Client: The target is UniProt entry Q8C9A2, or possibly one domain of it: PPEETLSLWKGEQARLKARVVDRDTEAWQRDPSFSGLQKVGGVDVSFVKGDSVRACASLVVLSYPELKVVYEDSRMVGLKAPYVSGFLAFREVPFLVELVQRLQEKEPDLMPQVVLVDGNGVLHQRGFGVACHLGVLTELPCIGVAKKLLQVDGLENNALHKEKIVLLQAGGDTFPLIGSSGTVLGMALRSHDHSTKPLYVSVGHRISLEVAVRLTHHCCRFRIPEPIRQADIRSREYI

The starting binder is a nanobody: QVQLQESGGGLVQAGGSLRLSCTTSGFTFSSYAFSWFRQAPGEEREFVGEISSSGDTIRYADSVKGRFTISRDNAKNTFYLQMNSLKTEDTAVYYCARESVLSGTWGYDYWFDPWGQGTQVTVSS

This is the structural model for those sequences.
Amino acid sequence: PPEETLSLWKGEQARLKARVVDRDTEAWQRDPSFSGLQKVGGVDVSFVKGDSVRACASLVVLSYPELKVVYEDSRMVGLKAPYVSGFLAFREVPFLVELVQRLQEKEPDLMPQVVLVDGNGVLHQRGFGVACHLGVLTELPCIGVAKKLLQVDGLENNALHKEKIVLLQAGGDTFPLIGSSGTVLGMALRSHDHSTKPLYVSVGHRISLEVAVRLTHHCCRFRIPEPIRQADIRSREYI
Amino acid sequence: QVQLQESGGGLVQAGGSLRLSCTTSGFTFSSYAFSWFRQAPGEEREFVGEISSSGDTIRYADSVKGRFTISRDNAKNTFYLQMNSLKTEDTAVYYCARESVLSGTWGYDYWFDPWGQGTQVTVSS
């Protein structure tokens, strides 16, 4: 893409980043058992293999703690922006915002109290990943849950990183992702007793890292948290 | 009993050098990665660097990269922080920590266990 477009995107990320709230803002977040949490959202964008334009975006809402789907909305979309590392959100977030707006119009009582996003939050080249972007634009608490380590700020998937992963022995075990800047960007989480590949959890918006990690773990029937897994299943059905 | 003890702190002039040691006991030293942190008055603890159990992978905070070197000596159950080209902003209490996990717990504080008691480094102009 043109250099002017990248400059505009960086400016937009910086402007929106100022609105990120990386602390708990909801009463249920402060309760040890998450009393008051009843609805957890998950979003996904899945791409048609070999097609840079067609994708399916999905939003699901699950009951908590039962983790049963109570709302789903999946739409095939045409991606307009090119993929650029560090700017993924500009391809996806408009469609995710639209799905949230559709939920507000169709079933406002089912609006989730937090959304788990397949991708990063503050663990990002400019501290503003897709989970931050969605969170700020919708003003919903958002958690970034990535399946692979984004190698930024001195974080590398090297022998030391793998050594730390080996030390995660049970579901719920974590280690901090401390950048070379000194910033704690997120946590690596072993999400399930039988899953040896961790998740990389980072704050999106209106949530502390501690709560984000704890909720993500509580949502895992499998390696991937159920809200994201169910969103992914719906997206894959359309492509 | 699992213990870490820092030593080698003191007063040094800007531009000078100092070597900190973290002596360990009560566990198999060679099985663990270790970290250095520092804390200036009124500030949160700041990551300085870490070293893998083998010693082959070492990572530094940007603020100290190129000036500080971490090493370990498995025969002495000790790891080190060589600090060169010291600046006044390096003034802090320096802590060593073992990197481990307490099963069934989460959080930043549970990955680093135990911590040493700290050693003061003061860099004067």
């Amino acid at each position: 893409p043109p250099e002017e477009t990248l400059s505009l995107w960086k400016g937009e990320q910086a402007r929106l980043k100022a609105r990120v709230v990386d602390r708990d803002t909801e009463a249920w977040q402060r309760d040890p058992s998450f009393s008051g949490l009843q609805k957890v959202g998950g979003v996904d964008v899945s791409f048609v293999k070999g097609d840079s334009v067609r994708a399916c975006a999905s939003l699901v809402v699950l009951s908590y703690p039962e983790l049963k789907v109570v709302y789903e909305d999946s739409r095939m979309v045409g991606l307009k922006a090119p993929y650029v590392s560090g700017f993924l959100a500009f391809r996806e977030v408009p469609f995710l915002v639209e799905l949230v707006q559709r939920l507000q119009e169709k079933e406002p009582d089912l609006m989730p109290q937090v959304v788990l996003v397949d991708g990063n939050g503050v663990l990002h080249q400019r501290g503003f990943g897709v989970a931050c972007h969605l969170g700020v634009l919708t003003e919903l608490p958002c958690i970034g849950v990535a399946k692979k380590l984004l190698q930024v700020d001195g974080l590398e998937n090297n022998a030391l990183h793998k050594e730390k992963i080996v030390l995660l022995q049970a579901g719920g075990d974590t280690f901090p992702l401390i950048g070379s800047s000194g910033t704690v960007l997120g946590m690596a989480l072993r999400s399930h007793d039988h899953s040896t590949k961790p998740l990389y959890v980072s704050v999106g918006h209106r949530i502390s890292l501690e709560v984000a990690v704890r909720l993500t773990h509580h949502c895992c029937r499998f390696r991937i948290p159920e809200p994201i897994r169910q969103a992914d299943i719906r997206s894959r059905e359309y492509i | 009993q699992v213990q870490l003890q820092e030593s080698g702190g003191g007063l040094v002039q800007a531009g000078g050098s100092l070597r900190l040691s973290c002596t360990t006991s009560g566990f198999t030293f060679s099985s663990y990665a270790f970290s250095w942190f520092r804390q200036a008055p009124g500030e949160e603890r700041e990551f300085v660097g870490e070293i893998s159990s083998s010693g082959d992978t070492i990572r530094y905070a940007d603020s100290v990269k190129g000036r500080f070197t971490i090493s370990r000596d498995n025969a002495k159950n000790t790891f080190y922080l060589q600090m060169n080209s010291l600046k006044t902003e390096d003034t802090a209490v320096y802590y060593c920590a073992r990197e481990s996990v307490l099963s069934g717990t989460w959080g930043y504080d549970y990955w680093f266990d135990p911590w040493g008691q700290g050693t003061q480094v003061t860099v004067s102009s």

Where do they meet?

Consultant: The structures and binding effects here are all predictions, not laboratory findings. Numbering runs sequentially along each chain rather than by an antibody scheme.

The site spans helices, strands and loops. The binder's CDR2 lies against a target helix bearing Leu160, Glu163 and Lys164. CDR3 covers target Leu167 and the strand from Asp173 to Ile178, while framework residues meet target Ile178 and Ser180.

Client: What does W106R do in CDR3?

Consultant: The calculation disfavors it. Binder Trp106 rests against target Glu210 and Val213. Arginine instead lies by target Gly172, hydrogen-bonds to the Gly171 backbone and forms a salt bridge with Asp173. Binder Glu99 also loses its bridge to target Lys164. The new polar contacts apparently cannot make up for the broad ring, and Trp106 stays.

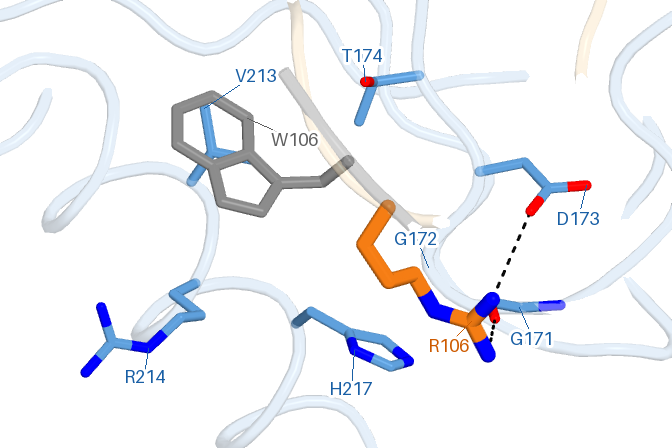
W106R near target Gly171, Gly172, Asp173 and Val213, with the old side chain gray, the new one orange and target residues blue. In every panel, a dashed line is a polar contact in that particular model; the text counts only contacts that most of the models share.

Client: And E99D, in the same loop?

Consultant: This change is favored and gives the best design so far. The shorter acid gives up the salt bridge to target Lys164 and only grazes that helix. Binder Trp111 trades target Lys164, Leu167 and Phe175 for Met187, while binder Arg59 and Trp106 gain contact with target Leu160 and Leu209, respectively. That repacking may compensate for the lost bridge.

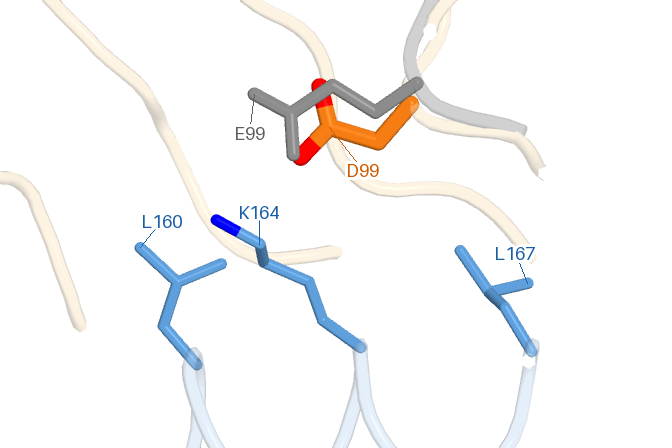
E99D beside target Leu160, Lys164 and Leu167.

Client: What about adding Y110N, further along CDR3?

Consultant: The calculation is indifferent, so Tyr110 stays. Neither side chain holds a lasting contact with the target. Binder Arg59 is no longer close to the like charge of target Lys164, but no benefit follows.

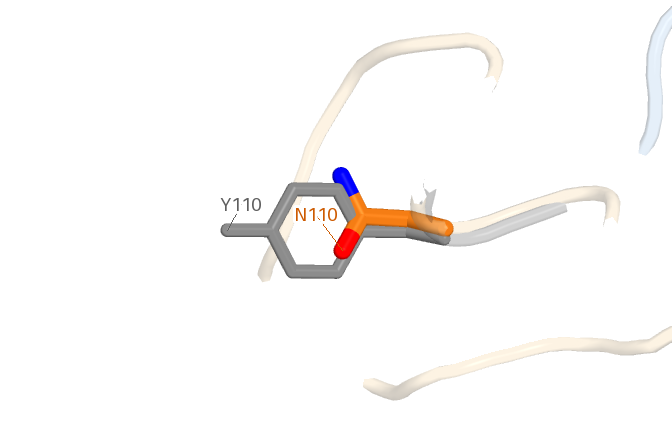
Y110N, with no target residue near enough to draw.

Client: Suppose it comes as G104H/T105G/Y110N?

Consultant: That candidate comes out about level and is not kept. Binder His104 reaches target Gly172, where glycine has no steady contact, while positions 105 and 110 remain unengaged. Binder Leu102 gains target Leu168 and Thr174, and the binder's Tyr60 backbone bonds to target Ser180. However, binder Val101 loses target Leu167 and Asp173, so gains and losses may cancel.

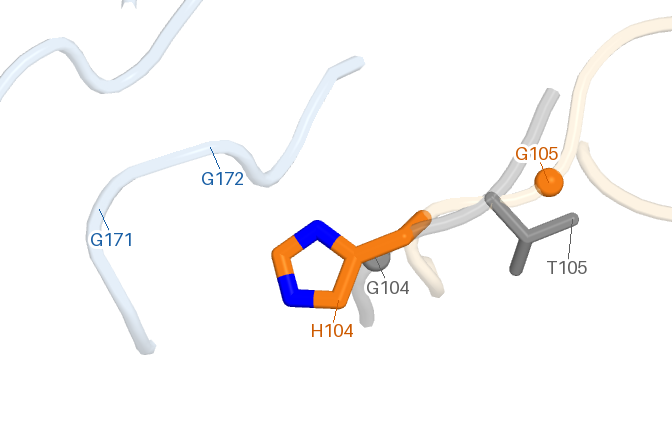
G104H/T105G near target Gly171 and Gly172.

Client: How does V101K/W106H fare in CDR3?

Consultant: It is strongly disfavored and is dropped. Binder Val101 nestles against target Leu167, Leu168 and Asp173; lysine forms a salt bridge with the aspartate but leaves both leucines. Binder Trp106 spans target Met187, Leu209, Glu210 and Val213, whereas the smaller histidine merely brushes Glu210. Lost hydrophobic contact is the likely cause, though neither change can be blamed alone.

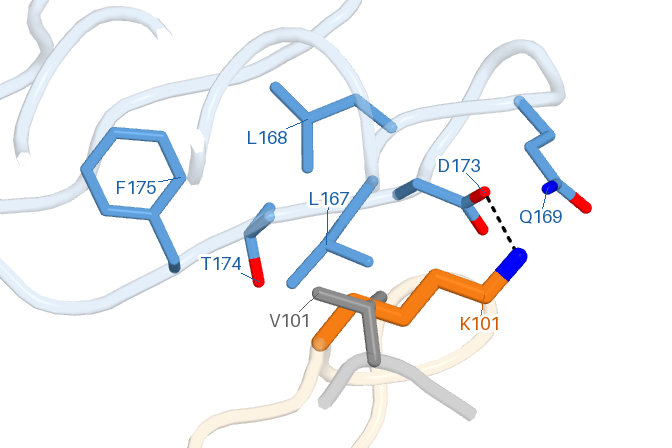
V101K among target Leu167, Leu168, Asp173 and Phe175.

Client: What happens with G104S/T105G?

Consultant: The calculation favors the pair, which joins E99D in the best design so far. Neither CDR3 position engages the target steadily before or after, so the contacts offer no explanation. Moving the flexible glycine along by one residue might suit the loop's shape just before binder Trp106, but that is conjecture.

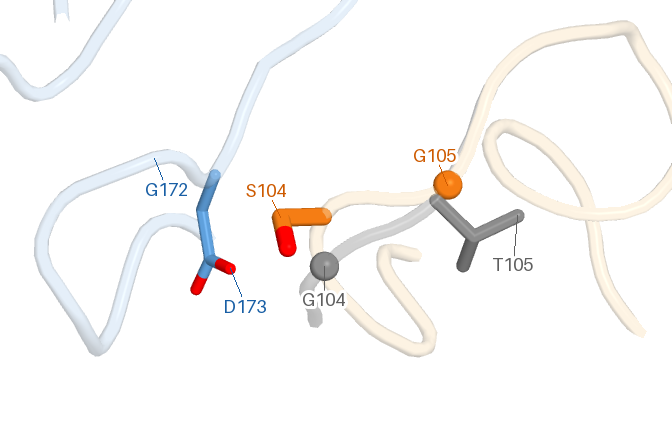
G104S/T105G near target Gly172 and Asp173.

Client: And Y110N on this altered loop?

Consultant: It is neither favored nor disfavored, and is left out. Position 110 still has no stable partner. Elsewhere, binder Asp99 gains a salt bridge to target Lys164 and binder Val101 exchanges target Asp173 for Phe175, among other shifts that bring no net gain.

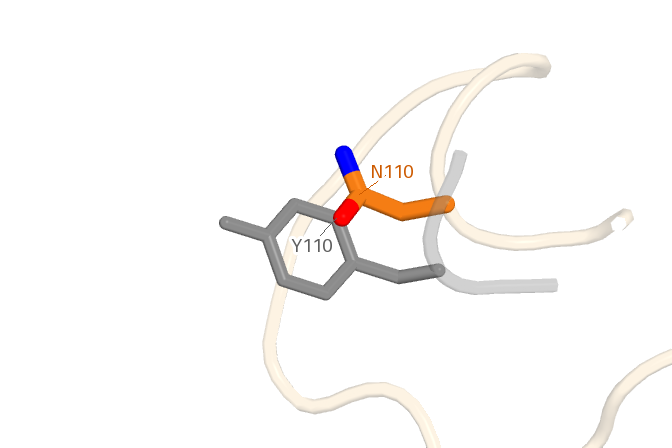
Y110N, with no target residue within drawing range.

Client: What of S54Y/L102T/Y110N, across CDR2 and CDR3?

Consultant: The result is essentially a tie, so none is adopted. Unlike leucine, binder Thr102 engages target Thr174 through backbone hydrogen bonds, and binder Val101 adds target Thr174 and Phe175. Against that, packing is lost between binder Glu50 and target Lys164, and between binder Arg59 and target Leu160. Positions 54 and 110 stay unengaged.

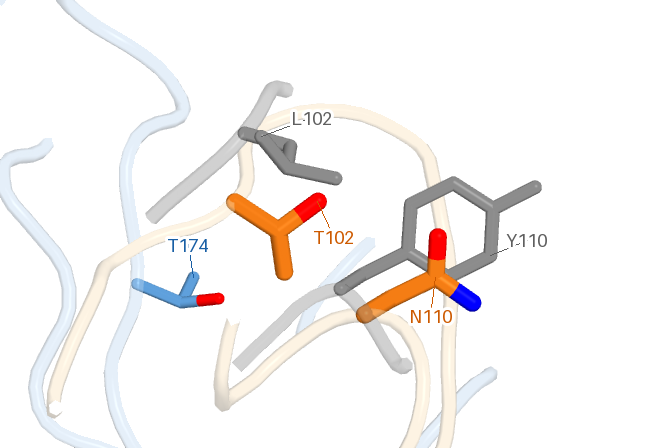
L102T/Y110N with target Thr174, the old binder laid onto the new pose.

Client: How about S100T/L102T?

Consultant: It is slightly favored and becomes the best design so far. Binder Thr102 again pairs its backbone with target Thr174, and binder Val101 spreads onto Thr174 and Phe175. Binder Thr100 skims target Leu167, as serine does, and now Phe175 too, while binder Trp111 gains target Val184. Threonine suits extended backbones, which may help the loop lie along the target strand. Still, the previous candidate has L102T without a gain, so credit belongs to the pair.

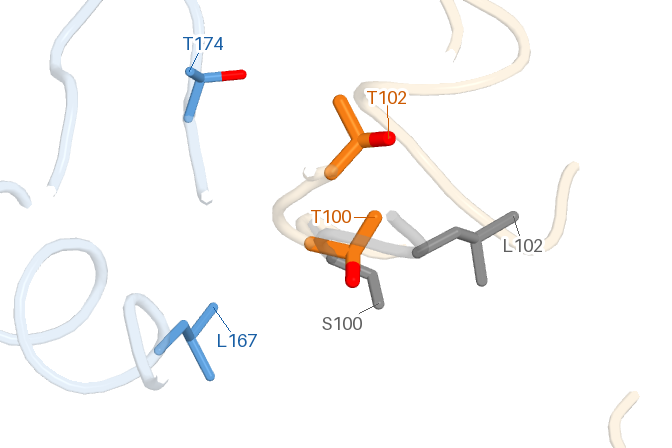
S100T/L102T with target Leu167 and Thr174, the old binder superimposed on the new pose.

Client: What does G107S do in CDR3?

Consultant: It makes no appreciable difference, and Gly107 remains. Neither residue holds onto the target in this design. Binder Thr57 picks up target Asn158 and binder Tyr60 bonds to target Ser180, while binder Trp111 lets go of target Val184.

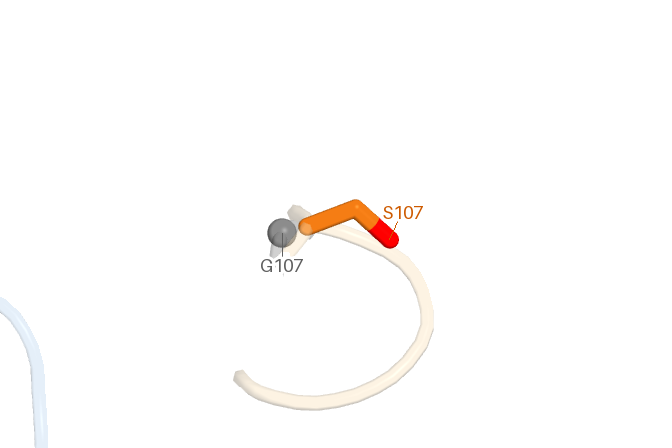
G107S, with no target residue close enough to show.

Client: And I51Y/S53K/T102V, in CDR2 and CDR3?

Consultant: This candidate is disfavored and set aside. Binder Ser53 hydrogen-bonds to target Glu163 through both backbone and side chain. Lysine keeps the backbone bond and leans against the glutamate, but forms no salt bridge. Binder Tyr51 loses isoleucine's faint contact with target Leu160. Binder Val102 preserves the backbone bonds to target Thr174, although its neighbor Val101 loses Thr174 and Phe175. The missing serine bond or thinner strand packing could be responsible, but the changes are not separated.

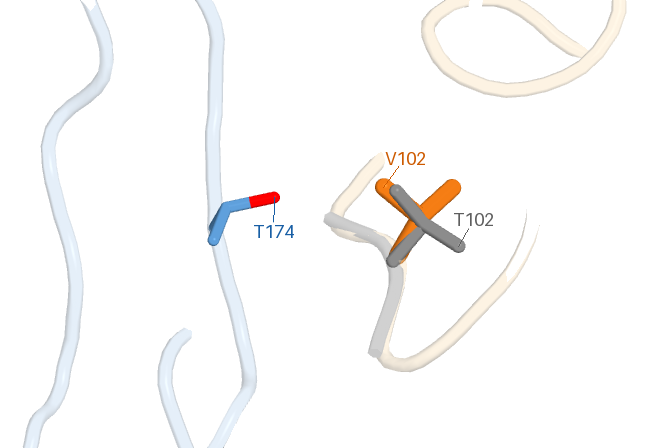
T102V beside target Thr174.

Client: What about S54T alone, in CDR2?

Consultant: The calculation has no preference, so Ser54 stays. Neither residue makes a persistent target contact, and the extra methyl group appears to have nothing to cover.

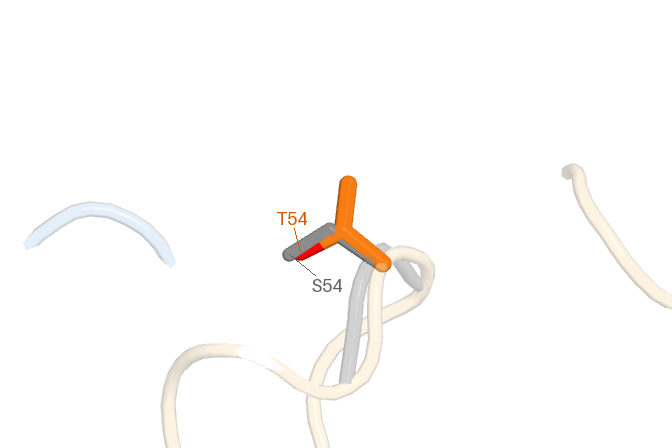
S54T, with no target residue near enough to appear.

Client: How does D99E/S103T turn out in CDR3?

Consultant: About even, and it is not carried forward. Binder Glu99 restores the salt bridge to target Lys164. Binder Thr103 sits against target Gly172 and hydrogen-bonds to Asp173, both of which serine only grazes. Added contacts evidently need not improve a design. The tie also cautions against assuming that aspartate at 99 is preferable in every setting.

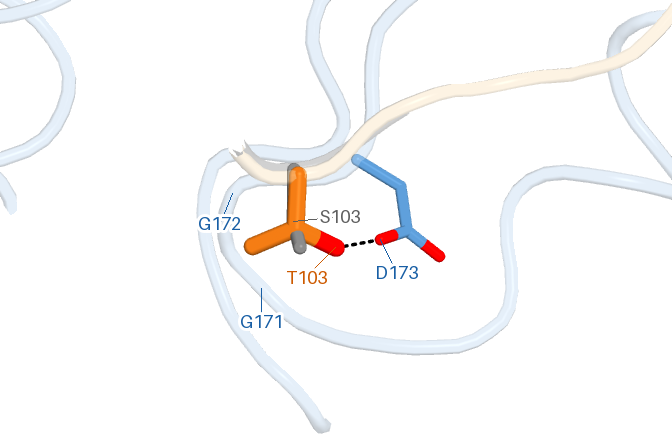
S103T near target Gly171, Gly172 and Asp173.

Client: And S31T, in CDR1?

Consultant: It is neutral in the calculation, so Ser31 is retained. Serine has no steady partner, and threonine just brushes target Glu163. Binder Thr57 gains contact with target Asn158, to no evident advantage.

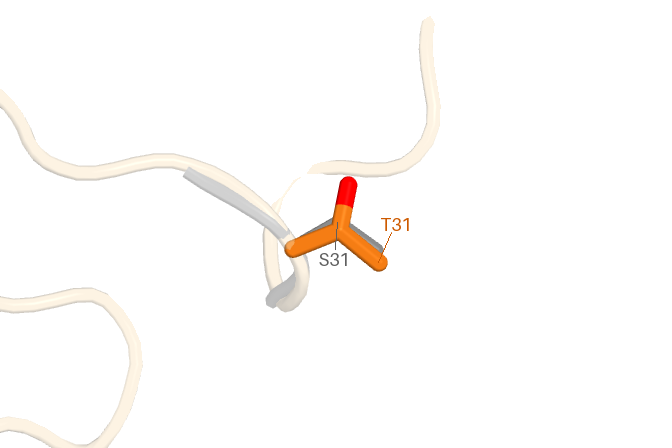
S31T, with no target residue close enough to draw.

Client: Which design is best overall?

Consultant: The one carrying E99D/S100T/L102T/G104S/T105G: QVQLQESGGGLVQAGGSLRLSCTTSGFTFSSYAFSWFRQAPGEEREFVGEISSSGDTIRYADSVKGRFTISRDNAKNTFYLQMNSLKTEDTAVYYCARDTVTSSGWGYDYWFDPWGQGTQVTVSS

The calculation strongly favors it over the start, and its interface is predicted with confidence. All the retained changes lie in CDR3.

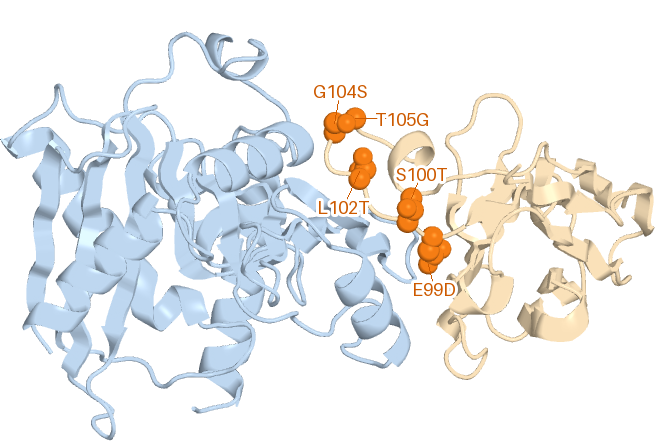
The final complex, with the target pale blue, the binder pale orange and side chains that differ from the start as orange spheres.

Client: So what does this target want from a binder?

Consultant: The predictions favor hydrophobic coverage combined with backbone pairing. In the binder, compact Val101 fits against target Leu167, Leu168 and Phe175, and large, aromatic Trp106 covers target Met187, Leu209, Glu210 and Val213. Binder position 102 pairs with the target's Thr174 backbone, which both threonine and valine allow. Serine at 104 with glycine at 105 is favored despite making no steady contact.

The best design also keeps binder Trp111 on target Pro176, Val184 and Met187, and binder Phe47 and Phe112 on target Ile178. CDR2 surrounds target Leu160, offering acidic Glu50 to target Lys164 and small, polar Ser53 to target Glu163. Binder Arg59 and Asp62 bond to the target backbone at Ile178 and Ser180. These roles rest on modelled contacts, since none of these positions is varied alone.

The predictions argue against trading the nonpolar surface at binder positions 101 and 106 for charges near target Asp173, and against the I51Y/S53K/T102V combination. They show little to gain from the changes tried at binder positions 31, 54, 107 and 110.